Editing a nanobody against a HEPN domain-containing protein

The target, a HEPN domain-containing protein: MSVTSNQILDTARLCLSENIESGFRSAISRAYYSMLHESISSLTAIPHFTHEHHKNTVGYMSTPSECKSEPYPTNTLKSLAFVLRQWRDARNEADYDLTNVTVSKEMGQDAIEAAELYFERWEQLKSARAS

The starting nanobody, numbered sequentially: QVQLVESGGGLVQAGGSLKVSCAASGRTSDISSYAWFRQAPGKEREFVSGIDHRDSTYYADSVKGRFTISRDNTKNTVSLQMDSLKPEDTAVYYCAAGRVTRTLMRDSKYWEYWGQGTQVTVSS

Computed backbone of the complex, before any changes:
Amino acid sequence: MSVTSNQILDTARLCLSENIESGFRSAISRAYYSMLHESISSLTAIPHFTHEHHKNTVGYMSTPSECKSEPYPTNTLKSLAFVLRQWRDARNEADYDLTNVTVSKEMGQDAIEAAELYFERWEQLKSARAS
Amino acid sequence: QVQLVESGGGLVQAGGSLKVSCAASGRTSDISSYAWFRQAPGKEREFVSGIDHRDSTYYADSVKGRFTISRDNTKNTVSLQMDSLKPEDTAVYYCAAGRVTRTLMRDSKYWEYWGQGTQVTVSS
């Protein structure tokens, strides 16, 4: 293991501190990927997909019939999936729409805050499982 | 898991006032924020107002100064006071709820829970 999901989030904070729009866009992207990789590392029964398996993580978590073998409540996984999808979509705009979307520092700050809360929710789930 | 029920719509003369309300029930721990959207016939659903987890309020430019969003967390309700109504405010008003930040709230695709809508009609 060369990089943790928390270290990806540290990079998001560094990108935000550049205090220019390209830094804010990069902060959103890094915050999203920190949430994605925290989810993948925390799930225990996620199937391997051929290509694009990271894109399917939201689908897995949001579908009770698929994720019911996980040691976590399915309603909580569905709620986490919805947050992950929000930031996947916001990241897609930040990465690919250079002309019609303006990204503010506040958007980057919100992405980082969302990731921090997302990590906290996963920690609570993992701690409850261990008891 | 969350049900949203709007009320308070109706017919009102231009320049008048109306208050719409939305009651949330079920798994309300999933809700940190609310928004109002509206859709006029033949138009896209558009953001009207939102309230975030810190109780900060946000408005579309077309309604600023005329509309006021508020919520009562003990009753799990959100309300929209609409003053100085214009015919162009005529629409079905939809309540939305979820865990949506201030920077994402204006786009309808980010909201998990929706009500069925209440009609507001402003006559000239």
């Amino acid at each position: 293991m060369s990089v943790t999901s928390n270290q990806i989030l540290d990079t998001a904070r560094l990108c935000l501190s550049e205090n220019i729009e390209s830094g804010f866009r990069s902060a959103i992207s890094r915050a999203y990927y920190s949430m994605l990789h925290e989810s993948i590392s925390s799930l225990t029964a996620i199937p391997h997909f051929t290509h694009e398996h990271h894109k399917n993580t939201v689908g897995y978590m949001s579908t009770p019939s698929e994720c019911k073998s996980e040691p976590y409540p399915t309603n909580t996984l569905k709620s986490l999936a919805f947050v992950l999808r929000q930031w996947r979509d916001a990241r897609n705009e930040a990465d690919y729409d250079l002309t019609n979307v303006t990204v503010s520092k506040e958007m980057g700050q919100d992405a980082i805050e969302a990731a921090e809360l997302y990590f906290e929710r996963w920690e609570q789930l993992k701690s409850a499982r261990a008891s | 898991q969350v049900q949203l029920v709007e009320s308070g719509g109706g017919l009102v003369q231009a320049g008048g006032s109306l208050k719409v309300s939305c009651a949330a029930s079920g798994r309300t721990s999933d809700i940190s924020s609310y928004a109002w959207f509206r859709q006029a016939p033949g138009k896209e659903r558009e953001f009207v107002s939102g309230i975030d987890h810190r109780d900060s309020t946000y408005y579309a430019d077309s309604v600023k100064g005329r509309f006021t969003i508020s919520r009562d967390n003990t009753k799990n309700t959100v309300s929209l006071q609409m003053d100085s109504l214009k015919p162009e405010d005529t629409a079905v008003y939809y309540c939305a709820a979820g865990r949506v930040t201030r920077t994402l709230m204006r786009d309808s695709k980010y909201w998990e829970y929706w009500g069925q809508g209440t009609q507001v009609t402003v006559s000239s």

All structures and outcomes here are computed rather than measured, so read each binding effect as a prediction.

1. The binder's Arg27 rests on target Asn75, and its Arg54 forms a salt bridge with target Glu113. Is it true that Arg27→Leu/Arg54→Val would leave binding unaffected? Result: No, predicted binding drops sharply, and the start remains the working design. No reliable pose emerges. Losing the salt bridge may matter, but the edits cannot be separated.

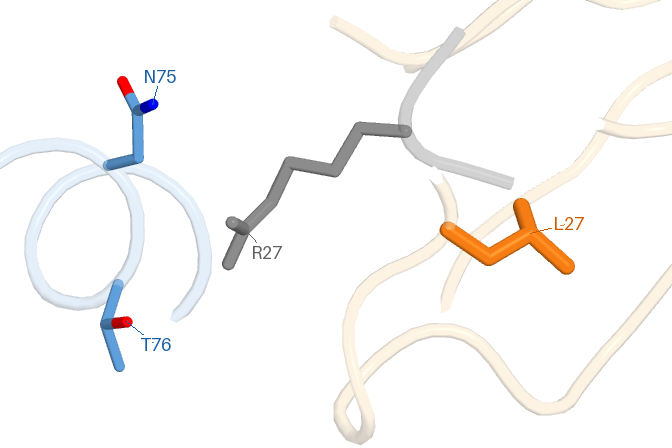
Arg27→Leu beside target Asn75 and Thr76, with the old side chain gray, the new orange and the target's residues blue. Each close-up shows one of several predicted models, with close polar atoms joined by dashes; some don't hold up in repeat predictions, and the text doesn't count them.

2. Binder Arg99 and Tyr110 make backbone hydrogen bonds to target Gln86, with Arg99 near target Arg121, while Arg27 meets target Asn75. Is Arg27→Pro/Arg99→Leu/Tyr110→Val a tighter or a looser binder? Result: Tighter, as modelled, and it becomes the working design. Leu99 packs against target Ser79 and Val83, Val110 keeps touching Gln86, and Pro27 only grazes Asn75. Binder Asp30 gains hydrogen bonds to target Asn75 and Thr76. Replacing repulsion between arginines with nonpolar packing plausibly contributes.

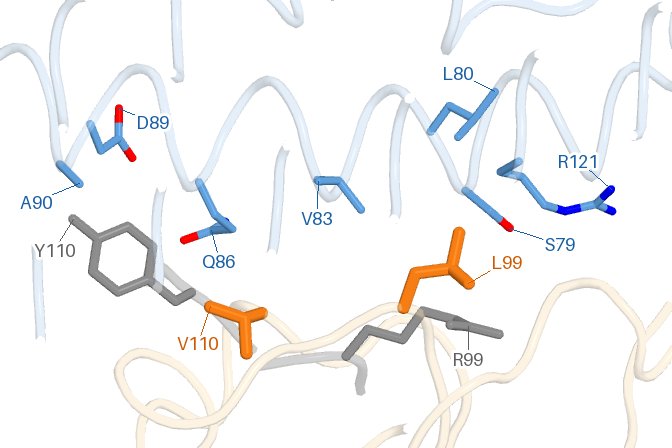
Arg99→Leu/Tyr110→Val with target Ser79, Val83, Gln86 and Arg121.

3. Binder Ser29 hydrogen-bonds to target Arg121, Ser32 has no steady partner, and Lys109 brushes target Phe82, Arg85 and Gln86. Would you estimate that Ser29→Thr/Ser32→Arg/Lys109→Thr strengthens, weakens or preserves binding? Result: Roughly preserves it, by prediction, so the working design stays. Thr29 still bonds to Arg121, Arg32 pairs with target Glu120, and Thr109 makes a backbone bond to Arg85. Losing binder Asp30's bond to target Asn75 may offset the gains.

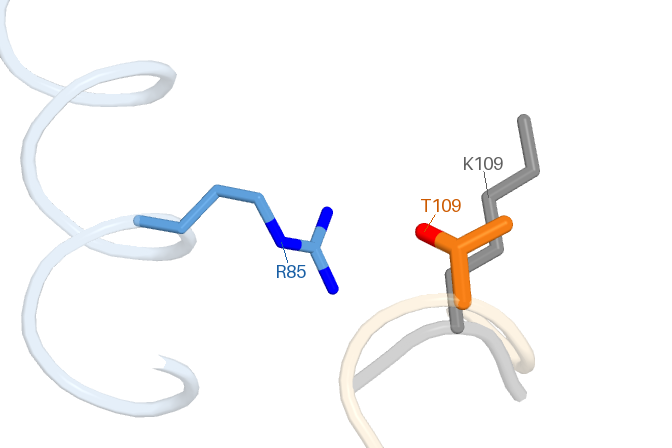
Lys109→Thr beside target Arg85.

4. Binder Asp107 makes no lasting contact, while Glu112 hydrogen-bonds to target Ser79 and lies against target Phe82. Is Asp107→Tyr/Glu112→Trp going to bind worse? Result: Yes, far worse in the prediction, and it is set aside. The binder finds no dependable placement, perhaps because tryptophan cannot reproduce glutamate's bond.

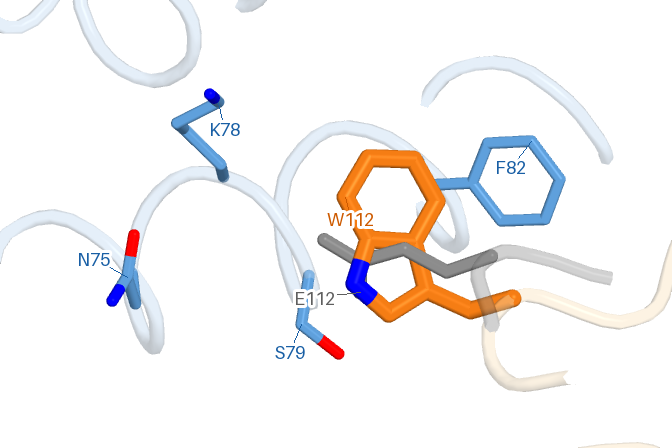
Glu112→Trp with target Lys78, Ser79 and Phe82.

5. Binder Ser29 bonds to target Arg121, and Leu99 sits on target Ser79 and Val83. Is it true that Ser29→Trp/Leu99→Tyr would leave binding unchanged? Result: No, computed binding falls steeply, and neither edit is kept. The pose is uncertain, so crowding by the large rings is only a guess.

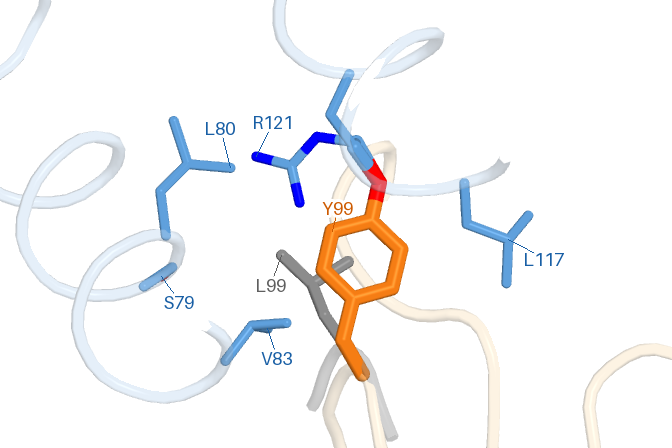
Leu99→Tyr with target Ser79, Val83, Leu117 and Arg121.

6. Binder Pro27 grazes target Asn75, Leu104 leans on target Trp87, and Glu112 meets target Ser79 and Phe82. Is Pro27→Val/Leu104→Val/Glu112→Asp tighter or looser than the working design? Result: Much looser, by prediction, and it is dropped. No convincing complex appears; the shorter side chains at 104 and 112 may fail to reach their partners.

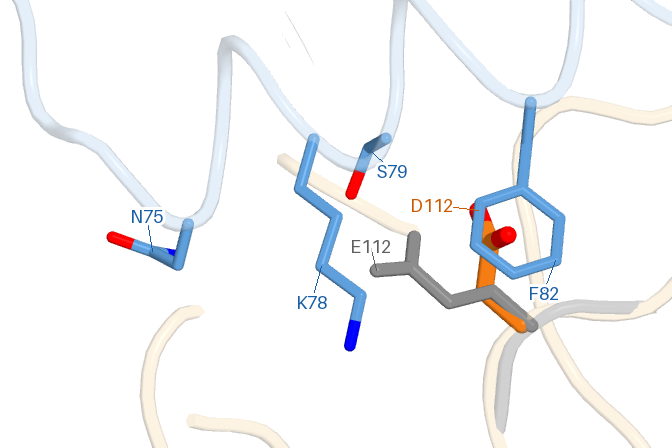
Glu112→Asp, overlaid on the earlier pose, with target Ser79 and Phe82.

7. Binder Arg102 forms salt bridges with target Glu106, Asp110 and Glu113, and Val110 touches target Gln86. What is your estimate: does Arg102→Lys/Val110→Thr strengthen, weaken or preserve binding? Result: Strengthens it, as computed, giving a new working design. Lys102 keeps the Glu106 bridge and a backbone bond to Asp110, Thr110 skims target Phe82 and Gln86, and Pro27 settles onto target Asn75. With salt bridges lost, the contacts do not readily explain the gain.

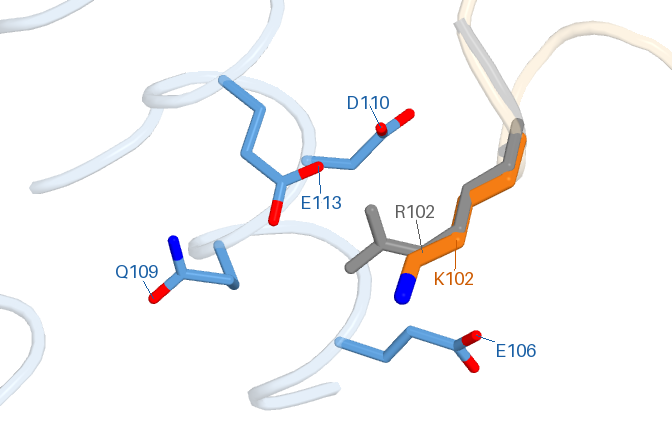
Arg102→Lys with target Glu106, Asp110 and Glu113.

8. Binder Pro27 now rests on target Asn75, and Ser32 brushes target Leu117. Is Pro27→Arg/Ser32→Asn going to bind worse? Result: No, it is predicted to bind better, and both edits carry forward. The restored Arg27 lies against target Pro73, Asn32 still only brushes Leu117, and binder Asp30 loses its Asn75 bond. Arginine's reach may help, though neither edit is tested alone.

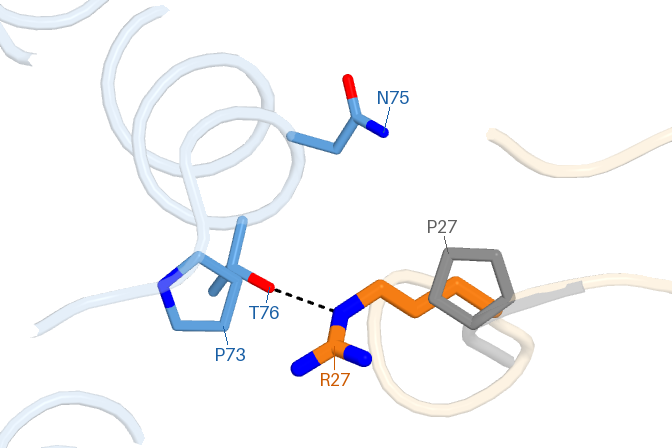
Pro27→Arg with target Pro73, Asn75 and Thr76.

9. Binder Leu99 contacts target Val83, and Trp111 skims target Phe82. Is it true that Leu99→Phe/Trp111→Leu would make no difference? Result: No, modelled binding drops greatly, and the working design stands. Phe99 adds contact with target Leu117 and Arg121, and Leu111 still skims Phe82. Binder Asp30 and Tyr113 lose hydrogen bonds to target Thr76 and Ser79, respectively, suggesting that the edits displace their neighbours.

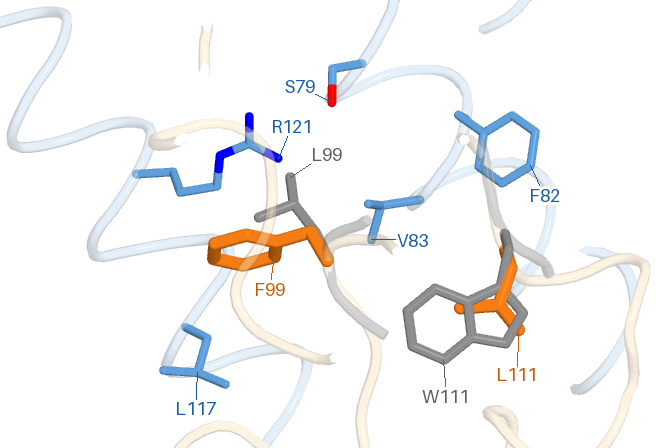
Leu99→Phe/Trp111→Leu with target Phe82, Val83, Leu117 and Arg121.

10. Binder Ser29 makes a backbone bond to target Arg121, while Asp30 pairs with that arginine and hydrogen-bonds to target Thr76. Trp111 grazes target Phe82. Is Ser29→Leu/Asp30→Ile/Trp111→Phe tighter or looser? Result: Far looser, as predicted from its structure, and it is discarded. Leu29 and Phe111 keep their partners, but Ile30 merely packs against target Ser79, and binder His53 releases target Glu113. Losing aspartate's polar bonds is a likely cost.

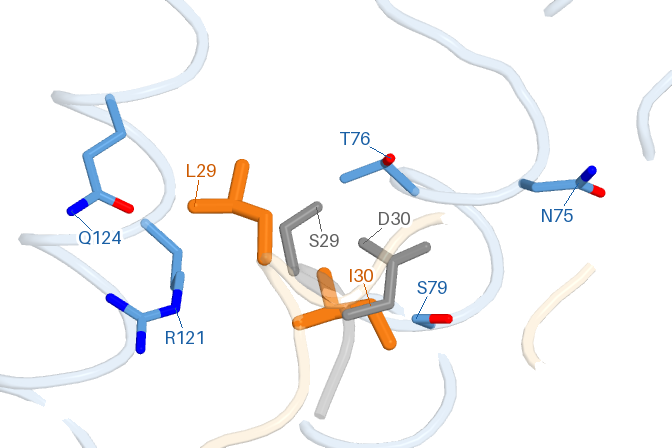
Ser29→Leu/Asp30→Ile with target Thr76, Ser79 and Arg121.

11. Binder Arg27 touches target Pro73, Thr103 hydrogen-bonds to target Asp110 through side chain and backbone, and Thr110 meets target Gln86. Would you expect Arg27→Lys/Thr103→Pro/Thr110→Ile to strengthen, weaken or preserve binding? Result: Weaken it greatly, by this prediction, so nothing carries forward. The pose is unresolved. Proline lacks both a hydroxyl and a backbone NH, which could undo the bonds to Asp110.

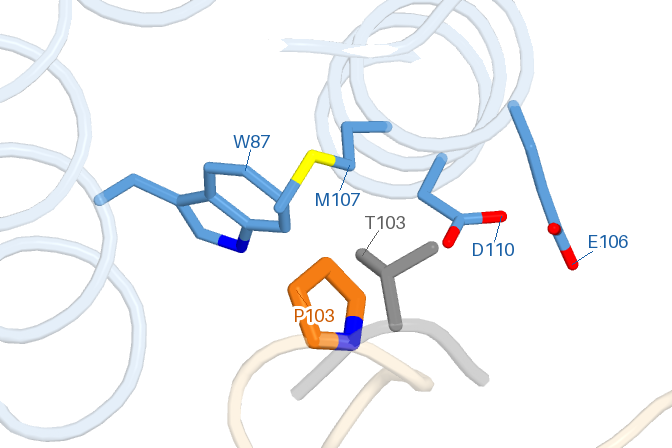
Thr103→Pro with target Glu106, Met107 and Asp110.

12. Binder Thr101 bonds to target Asp110 and touches target Ala114, while Leu104 rests on target Trp87. Is Thr101→Ile/Leu104→Ala going to bind worse? Result: Yes, much worse as computed, and the edits are dropped. No trustworthy pose results, possibly because a bonding hydroxyl and nonpolar packing disappear together.

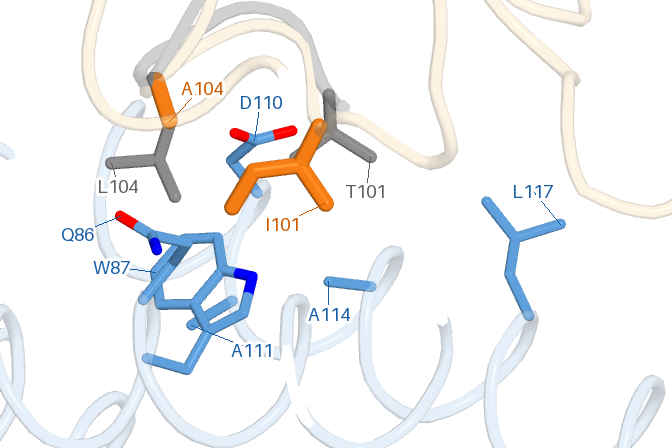
Thr101→Ile/Leu104→Ala, overlaid on the earlier pose, with target Trp87, Asp110 and Ala114.

13. Binder Asp52 lacks a steady contact, Thr103 bonds to target Asp110, and Glu112 to target Ser79. Is it true that Asp52→Thr/Thr103→Tyr/Glu112→Leu would leave binding unaffected? Result: No, predicted binding drops, and the working design stays. Thr52 finds no partner, and Tyr103 reaches target Trp87. The side-chain hydrogen bonds at 103 and 112 vanish, as does binder His53's bond to target Glu113, probably outweighing the new packing.

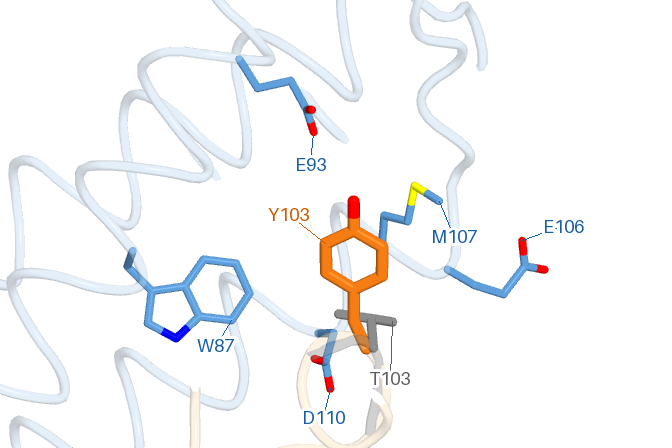
Thr103→Tyr with target Trp87, Met107 and Asp110.

14. Binder Lys102 pairs with target Glu106, and Thr110 lies on target Gln86. Is Lys102→Arg/Thr110→Tyr tighter or looser? Result: Neither; predicted affinity about matches the working design, which is retained. Arg102 regains bridges to target Asp110 and Glu113, and Tyr110 contacts target Gln86 and Asp89. Why these additions bring no gain is unclear.

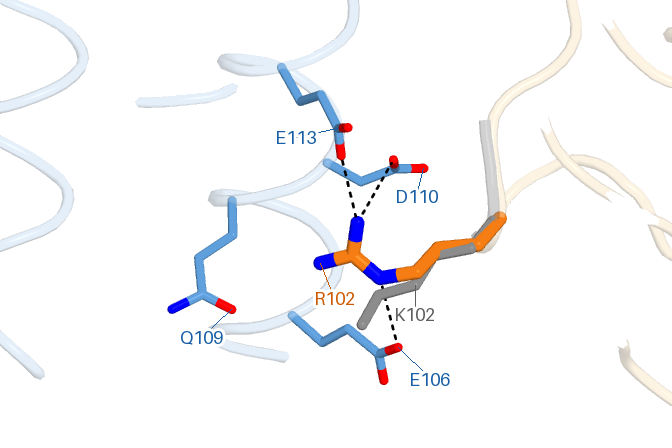
Lys102→Arg with target Glu106, Asp110 and Glu113.

15. Binder Thr103, Leu104 and Thr110 meet target Asp110, Trp87 and Gln86, respectively. By your estimate, does Thr103→Arg/Leu104→Phe/Thr110→Tyr strengthen, weaken or preserve binding? Result: Roughly preserves it, as modelled, and it is not adopted. Arg103 trades Asp110 for a bridge to target Glu93, Phe104 covers target Gln86, Trp87 and Ala90, and Tyr110 bonds to target Asp89. These gains may balance the lost bonds, including binder Asp30's bridge to target Arg121.

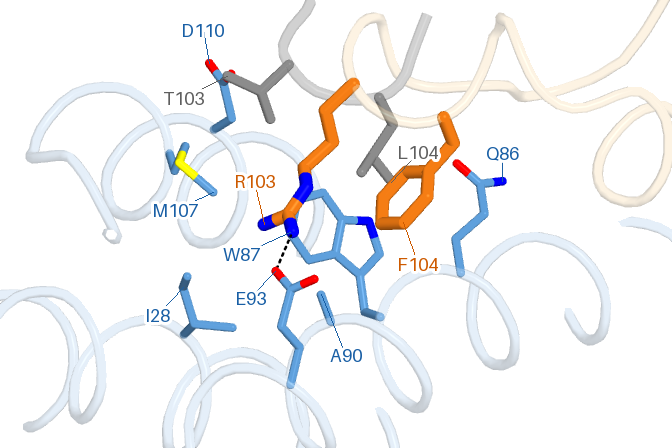
Thr103→Arg/Leu104→Phe with target Trp87, Ala90, Glu93 and Asp110.

The best overall is design 8, predicted to bind far better than the start and differing from it by Ser32→Asn/Arg99→Leu/Arg102→Lys/Tyr110→Thr: QVQLVESGGGLVQAGGSLKVSCAASGRTSDINSYAWFRQAPGKEREFVSGIDHRDSTYYADSVKGRFTISRDNTKNTVSLQMDSLKPEDTAVYYCAAGLVTKTLMRDSKTWEYWGQGTQVTVSS

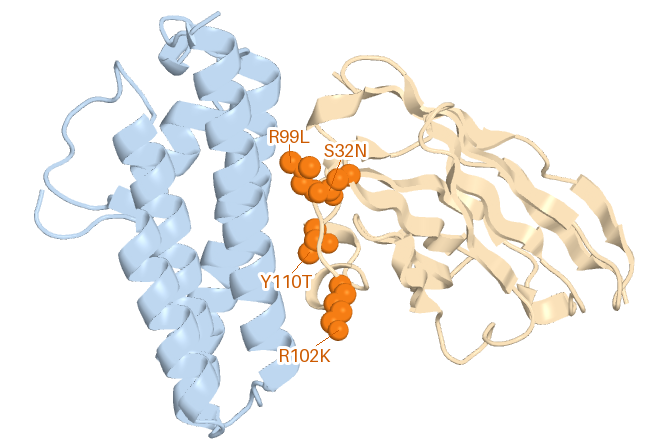
The final complex, target pale blue and binder pale orange, with side chains that differ from the start as orange spheres.

What does this largely helical site want from a binder? In CDR3, the predictions favor leucine at 99 against target Val83, a positive side chain at 102 beside target Glu106, threonines at 101 and 103 bonding to target Asp110, leucine or perhaps phenylalanine at 104 on target Trp87, and glutamate at 112 bonding to target Ser79. Position 110 appears to accept threonine or tyrosine. In the other loops, they favor Asp30 against target Thr76 and Arg121, and His53 and Arg54 facing target Glu113.

They disfavor aromatic rings at binder position 99, smaller side chains at 104, proline at 103, replacing Glu112, and nonpolar substitutes at 30, 54 or 101. Because every design combines edits, each preference remains an inference.